# Side-chain preferences at the interface between a minibinder and a DUF5615 protein

The surface covered by the binder was a largely helical face of a DUF5615 domain-containing protein from Acidobacteriota, where a hydrophobic patch was bordered by charged side chains and the protein's C-terminus.

Target sequence: MKFLADEDLRRAIFDGVRRKLPNLDFIRVQDVGFRSFRDEIILQHAATAGRIVLSQDVSTMKVHAERRILTGKPMPGIVLIPDHLPVGRAIDDIVLIATVSREDEWVGRIQFLPL

Starting minibinder, 65 residues: MSKEDIKEIKELLRKFKKVPGMTRSTVIVATLAVLAKKHKMSFDRVKEFKKALEELFPEMFGNSQ

In silico complex, binder last:
């Protein structure tokens, strides 16, 4: 399972997941030169790279993801994380996803946390 | 969930509860991860079990909102 965090994912969530799963392929848009890229460009890159997108920009990212589905464009798996969800719960849910999922289960899936 | 599932879950919960520093949420996630791997559960099935555990063992979710 490969993940891409958008800029809005809190650092505490990113760091917490990496502590629990140190070998997880988990990158952030700001670390790979995608800083300030629009959501649609991020979704296209993630789909091409086979990465699940983690985002706390729930409303905007959801709209872009739904548009890609409606227009038949490639869609990655997307995890939408409400700002009010406690960091520890978000970490645990992402760890569960990463541990139990197959990649084919996540193509085009939009999943809200908490699970 | 079957009675056999519940028995297996209780055994795993006992095991993980002995580990220092695990929150209730972390214990549930660890339990689900073991079950999913052992029984090759789909992600949708894991979500169903998680929801069932939250209903059956609400005391285990002291950190949940």
């Amino acid at each position: 399972m490969k993940f891409l965090a958008d800029e809005d994912l809190r650092r505490a969530i990113f760091d917490g997941v990496r502590r629990k799963l140190p070998n997880l392929d988990f990158i952030r848009v700001q670390d790979v030169g995608f800083r300030s890229f629009r959501d649609e460009i991020i979704l296209q890159h993630a789909a091409t790279a086979g990465r699940i997108v983690l985002s706390q920009d729930v409303s905007t990212m959801k709209v872009h993801a739904e548009r890609r589905i409606l227009t038949g464009k490639p869609m990655p798996g997307i995890v939408l994380i409400p700002d009010h969800l406690p960091v520890g719960r978000a970490i645990d849910d992402i760890v569960l996803i990463a541990t139990v999922s197959r990649e084919d289960e996540w193509v085009g899936r939009i999943q809200f946390l908490p699970l | 969930m079957s009675k056999e599932d519940i028995k297996e879950i209780k055994e795993l919960l006992r095991k993980f509860k002995k580990v220092p520093g695990m929150t209730r949420s972390t214990v549930i996630v660890a339990t689900l991860a073991v079950l999913a791997k052992k029984h090759k559960m789909s992600f949708d099935r894991v979500k169903e079990f998680k929801k069932a555990l939250e209903e059956l063992f609400p005391e285990m979710f002291g950190n949940s909102q």

All structures and outcomes described here were computed, and none was confirmed by experiment.

In the starting model, the binder's second helix placed Ser25 and Thr26 beside target Asp92, and laid Val29, Leu32 and Ala36 along target Leu96 and Val100. From the third helix, Phe43 rested among target Ile97, Trp106, Arg109 and Leu115, while Val46 met target Leu96 and Val100. The binder's Asp44, Lys47, Lys50 and Glu54 supplied polar contacts. Each variant carried one new mutation and was compared with the best design so far, from which it was made.

## Glutamate in place of Thr26

Glutamate in place of Thr26, in the binder's second helix, was expected to enhance affinity. The threonine had hydrogen-bonded to target Asp92 through both backbone and side chain. Glutamate gave up those bonds, lay against target Lys20 and formed a salt bridge with it. The longer, negative side chain apparently reached a more favorable partner, and the mutation was carried forward.

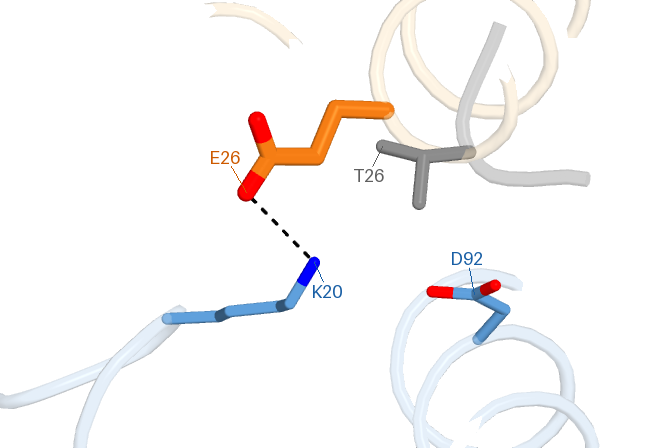
Glutamate (orange) in place of binder Thr26 (gray), with target Lys20 and Asp92 (blue). Only one of the repeated predictions is pictured each time, with dashes for its possible hydrogen bonds; the text counts only contacts that most of the models share.

## Threonine in place of Val46

With threonine in place of Val46, in the third helix, the modelled interaction became weaker. Valine had touched both Leu96 and Val100 of the target, whereas threonine reached only Val100. The two side chains are similar in shape, so the likely cost was a hydroxyl group standing where a methyl had met a hydrophobic surface. Valine was retained.

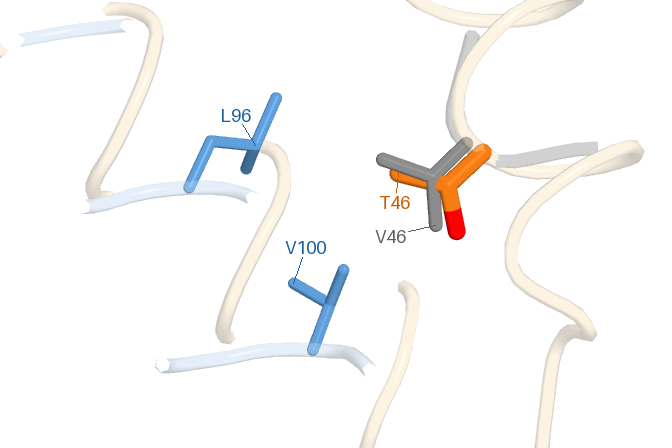
Threonine in place of binder Val46, with target Leu96 and Val100.

## Leucine in place of Ala33

The variant with leucine in place of Ala33 was expected to be a weaker binder and was set aside. This second-helix alanine had only grazed target Thr99 and Val100, while leucine settled against Thr99. The added contact did not explain the result, although a bulky side chain may have been awkward to accommodate there.

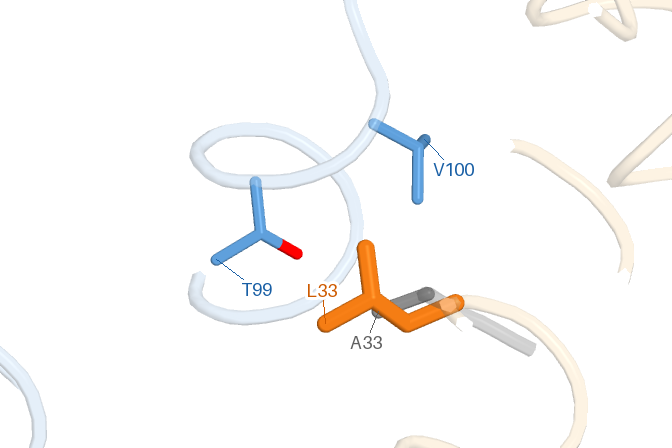
Leucine in place of binder Ala33, with target Thr99 and Val100.

## Proline in place of Ala36

Proline in place of Ala36 was expected to reduce affinity greatly, and alanine stayed. The position lost its contact with target Val100, and binder Val29, Leu32 and Val46 all came away from target Leu96. In the altered pose, binder Ile28 met Leu96, while binder Thr23 and the Ser25 backbone hydrogen-bonded to target Asp92. Proline lacks the amide hydrogen that helices rely on, and probably distorted the second helix.

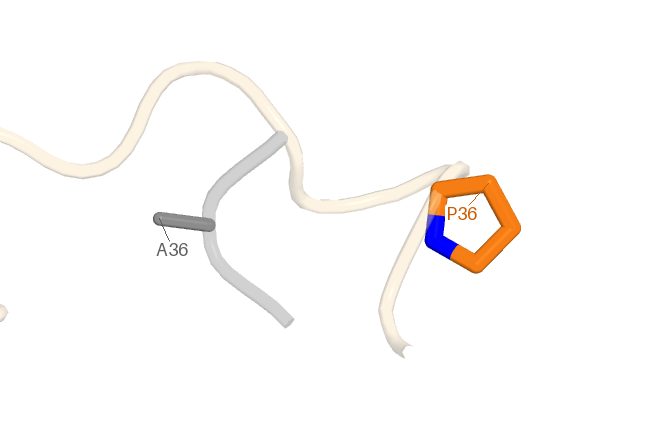
Proline in place of binder Ala36, with the previous binder superimposed on the new pose.

## Valine in place of Leu32

Valine in place of Leu32 left the modelled interaction essentially unchanged. The shorter side chain still reached target Leu96 from the second helix, suggesting that either aliphatic residue could serve. Elsewhere, binder Glu26 approached the similarly charged target Asp92, and binder Glu54 lost its salt bridge to target Arg89, without evident net cost. The best design so far kept its leucine.

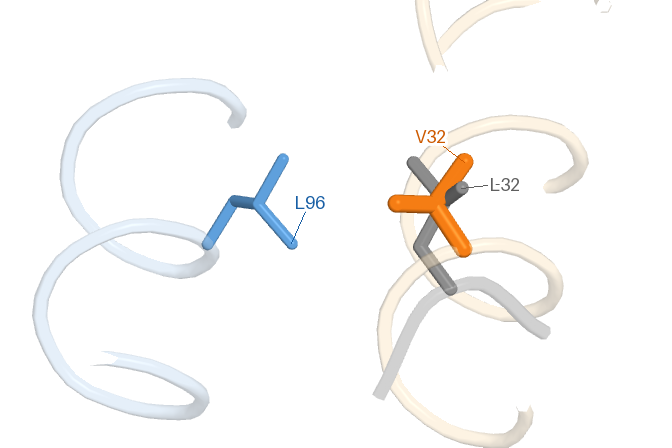
Valine in place of binder Leu32, with target Leu96.

## Methionine in place of Ile9

The variant carrying methionine in place of Ile9 was expected to bind about as well as the best design so far, and was not adopted. Neither side chain made lasting contact with the target from this position in the first helix. Exchanging one hydrophobic residue for another outside the interface presumably left the binding face intact.

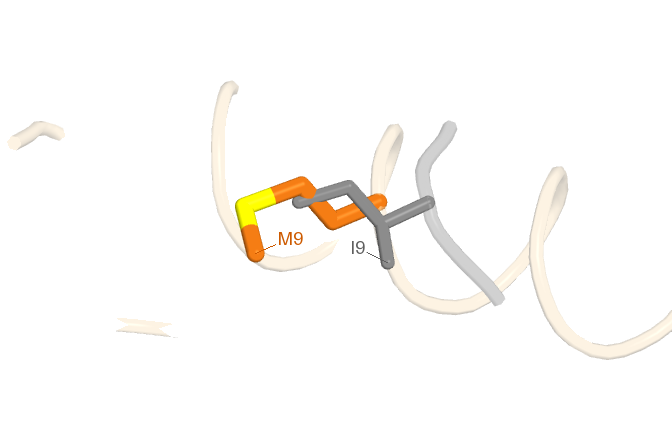
Methionine in place of Ile9 of the binder.

## Arginine in place of Glu26

The modelled interaction weakened with arginine in place of Glu26. Arginine still lay against target Lys20, but the salt bridge gave way to two neighboring positive charges. Together with the earlier comparison against threonine, this suggested that glutamate's advantage came from its charge as well as its reach. Glutamate remained.

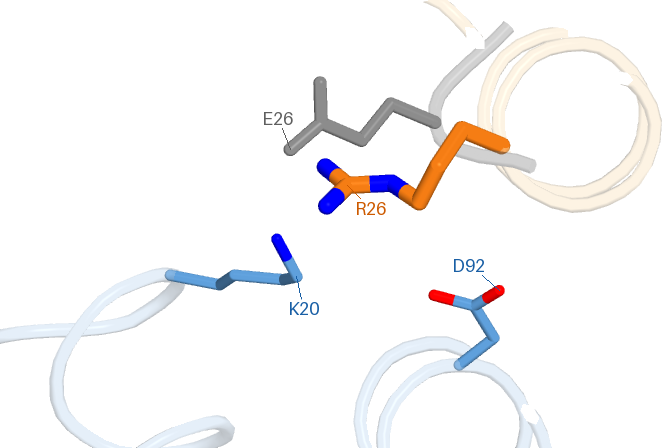
Arginine in place of binder Glu26, with target Lys20 and Asp92.

## Leucine in place of Phe43

Leucine in place of Phe43, in the third helix, was expected to reduce affinity and was not kept. It preserved the backbone hydrogen bond to target Glu105 and the contacts with target Trp106 and Arg109, but exchanged target Ile97 and Leu115 for Ser101. Binder Lys50 also stopped packing against Leu115. The smaller side chain seemed to fill this hydrophobic site less completely than the ring.

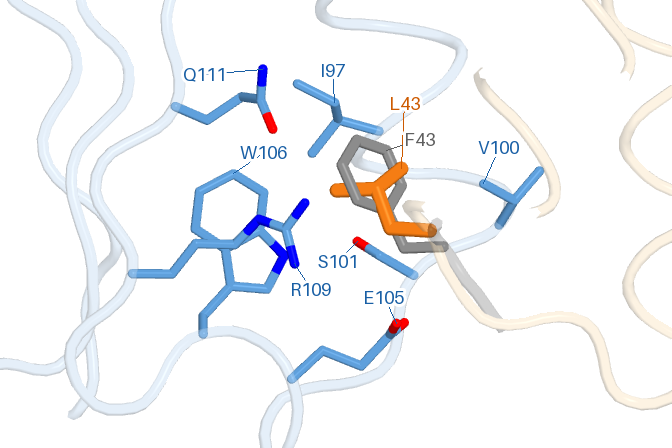
Leucine in place of binder Phe43, with target residues including Ile97, Ser101, Glu105, Trp106 and Arg109.

## Phenylalanine in place of Leu32

With phenylalanine in place of Leu32, the design was expected to be a weaker binder, so leucine stayed. Leucine had rested on target Leu96, but the ring only brushed Leu96 and Val100. Although binder Phe43 gained contact with Val100, binder Val46 left Leu96, and binder Lys50 lost its salt bridge to target Asp93 and its packing against target Leu115. Since valine had been tolerated, the ring was probably too bulky.

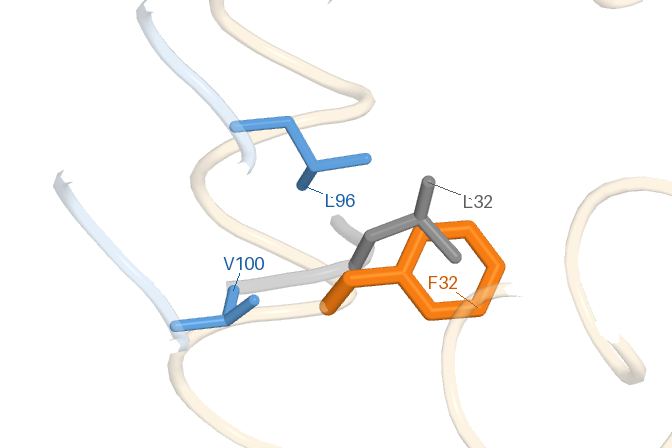
Phenylalanine in place of binder Leu32, with target Leu96 and Val100.

## Proline in place of Lys47

Proline in place of Lys47 made the modelled interaction far weaker and was discarded. It still touched target Leu115 and removed a positive charge near target Arg109, but the hydrogen bond to target Gln111 disappeared. Binder Phe43 gained contact with target Val100, while binder Lys50 ceased packing against Leu115 and binder Glu54 parted from target Arg89. These more distant changes suggested that proline had disturbed the third helix.

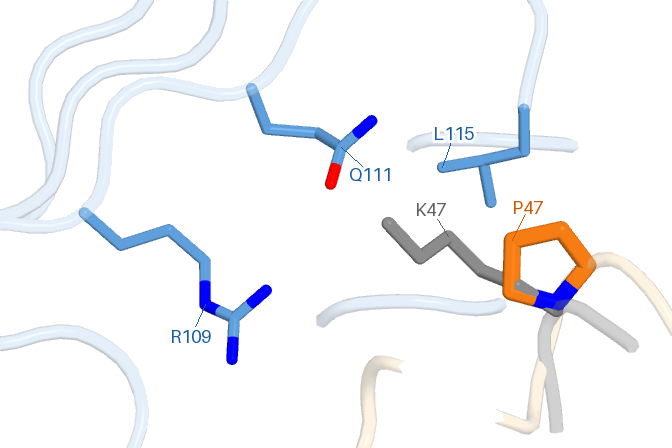
Proline in place of binder Lys47, with target Arg109, Gln111 and Leu115.

## Glycine in place of Ser25

The variant with glycine in place of Ser25 was expected to be a stronger binder and became the best design so far. The second-helix serine had hydrogen-bonded to target Asp92, which glycine scarcely reached, and the salt bridge from binder Glu54 to target Arg89 was also lost. These contacts did not account for the gain, but the serine's hydrogen bond appeared dispensable.

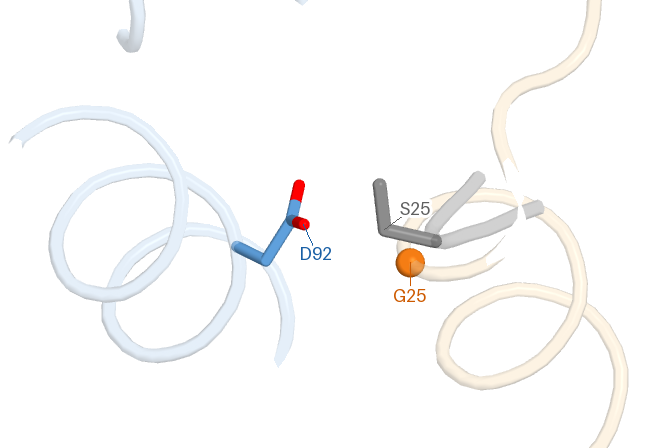
Glycine in place of binder Ser25, with target Asp92.

## Alanine in place of Leu53

Alanine in place of Leu53 strengthened the modelled interaction and was carried forward. Neither residue had a stable contact with the target, but binder Lys50, about one turn away in the third helix, now lay against target Leu96. The benefit was presumably indirect, with the smaller side chain perhaps letting the helix or its neighbors settle more favorably.

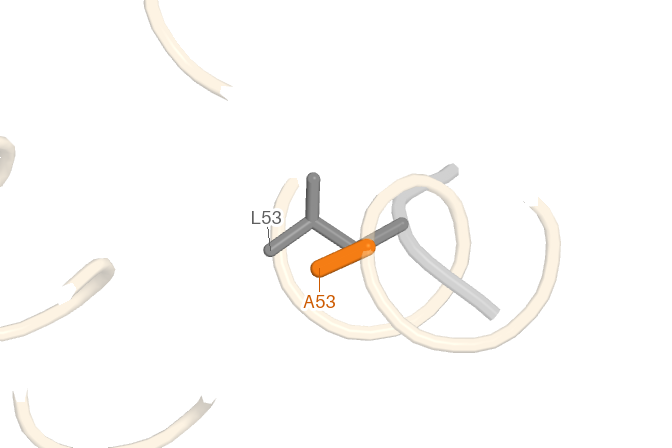
Alanine in place of Leu53 of the binder.

## Methionine in place of Phe43

Methionine in place of Phe43 was expected to reduce affinity. It retained the contacts with target Ile97, Trp106, Arg109 and Leu115 and the backbone hydrogen bond to target Glu105, although binder Lys50 withdrew from target Leu96. As both leucine and methionine had fallen short, the site seemed to prefer a broad, rigid aromatic ring, and phenylalanine was kept.

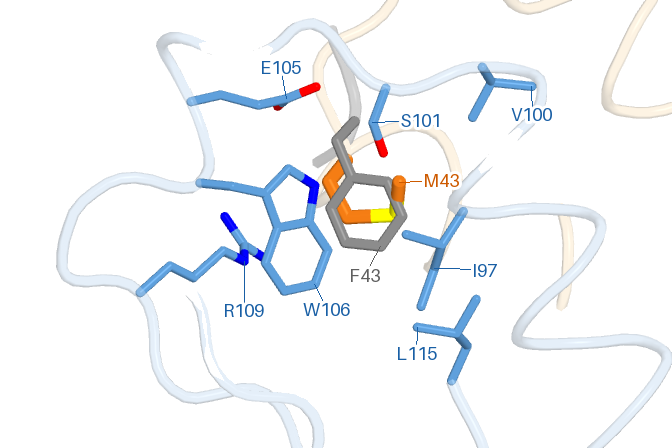
Methionine in place of binder Phe43, with target residues including Ile97, Glu105, Trp106, Arg109 and Leu115.

## Phenylalanine in place of Lys50

A weaker binder was expected with phenylalanine in place of Lys50, and lysine was retained. Lysine had formed a salt bridge with target Asp93, hydrogen-bonded to the backbone of target Leu115 and touched target Leu96. The ring lost these interactions and lay against target Arg89 and Leu115, while binder Phe43 gained target Val100. The lost polar bonds probably outweighed any relief of repulsion from Arg89.

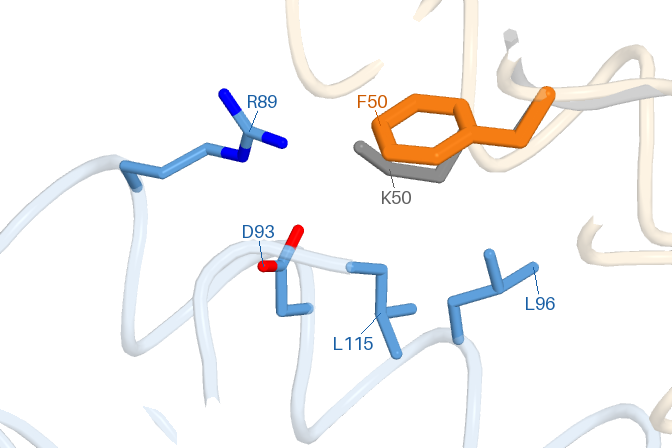
Phenylalanine in place of binder Lys50, with target Arg89, Asp93, Leu96 and Leu115.

## Lysine in place of Val29

The modelled interaction became much weaker with lysine in place of Val29, in the second helix. Lysine kept valine's contacts with target Asp92 and Leu96, reached target Val95 and formed a salt bridge with Asp92. However, it brought positive charge near target Lys20, and binder Phe43 lost contact with target Arg109. Repulsion and partial burial of a charge plausibly cost more than the bridge returned, and valine stayed.

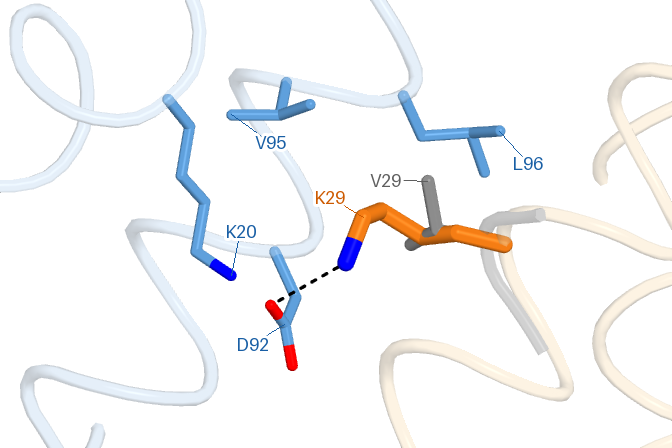
Lysine in place of binder Val29, with target Lys20, Asp92, Val95 and Leu96.

## Isoleucine in place of Lys50

Isoleucine in place of Lys50 was expected to reduce affinity and was not adopted. It maintained packing against target Leu96 and Leu115 but could not bond to target Asp93 or the Leu115 backbone. Binder Val46 also lost Leu96, and binder Lys47 lost Leu115. As with phenylalanine, hydrophobic contact alone seemed unable to replace the lysine's charged tip.

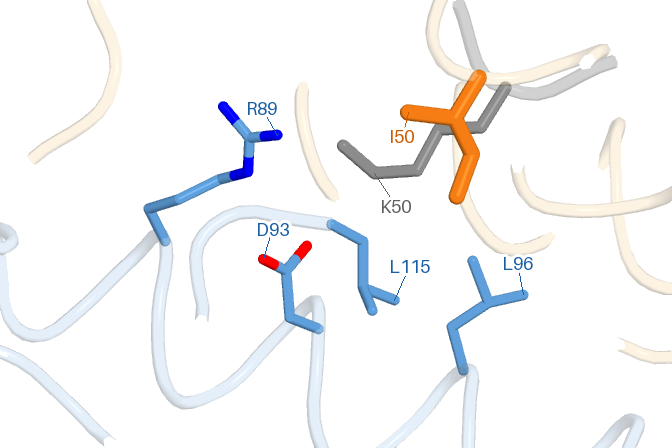
Isoleucine in place of binder Lys50, with target Arg89, Asp93, Leu96 and Leu115.

## Valine in place of Ala36

Valine in place of Ala36 weakened the modelled interaction, so alanine remained. Both residues sat against target Val100, but with valine, binder Phe43 gained Val100 and lost target Arg109. Valine is larger than alanine and less suited to helices. Considered alongside proline, it suggested that this position favored a small, helix-forming residue.

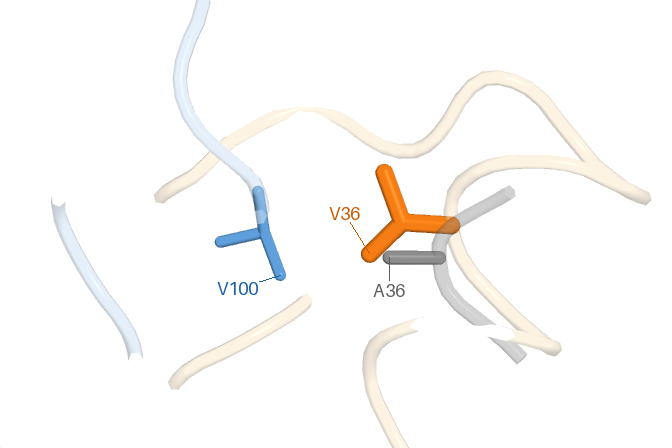
Valine in place of binder Ala36, with target Val100.

## The resulting design and the preferences of the target

The best design overall combined glutamate in place of Thr26, glycine in place of Ser25 and alanine in place of Leu53. It was expected to be a far stronger binder than the starting design. Its interface was predicted with confidence and again included the salt bridge between binder Glu54 and target Arg89.

Final sequence: MSKEDIKEIKELLRKFKKVPGMTRGEVIVATLAVLAKKHKMSFDRVKEFKKAAEELFPEMFGNSQ

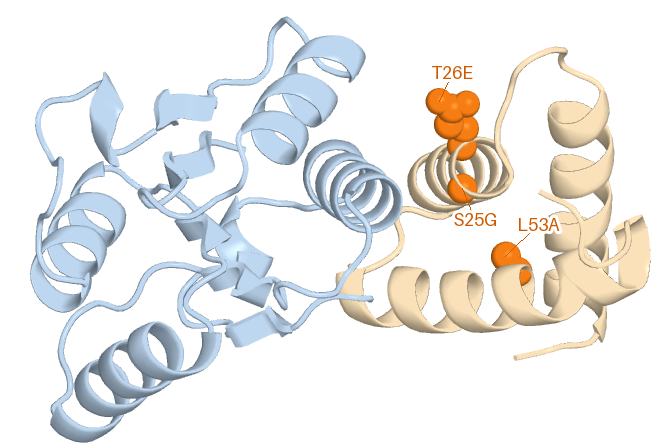
The final complex, with the target in pale blue, the binder in pale orange and side chains that differ from the start as orange spheres.

The predictions favored compact nonpolar side chains over target Leu96 and Val100: valine at binder positions 29 and 46, leucine or valine at 32, and alanine at 33 and 36. Position 43 did best with an aromatic ring among target Ile97, Trp106, Arg109 and Leu115. Around this core, the models preferred complementary charges, with glutamate at 26 facing target Lys20 and lysine at 50 reaching target Asp93 and the Leu115 backbone. Binder Lys47 bonded to target Gln111, while the salt bridges of binder Asp44 and Glu54 were never tested directly. Small residues were favored at 25 and 53, for reasons that remained uncertain.

The largest predicted losses came from proline within either contacting helix and from lysine at 29. The models also disfavored extra bulk at 32, 33 or 36, a hydroxyl at 46, positive charge at 26, and purely hydrophobic replacements for the lysine at 50.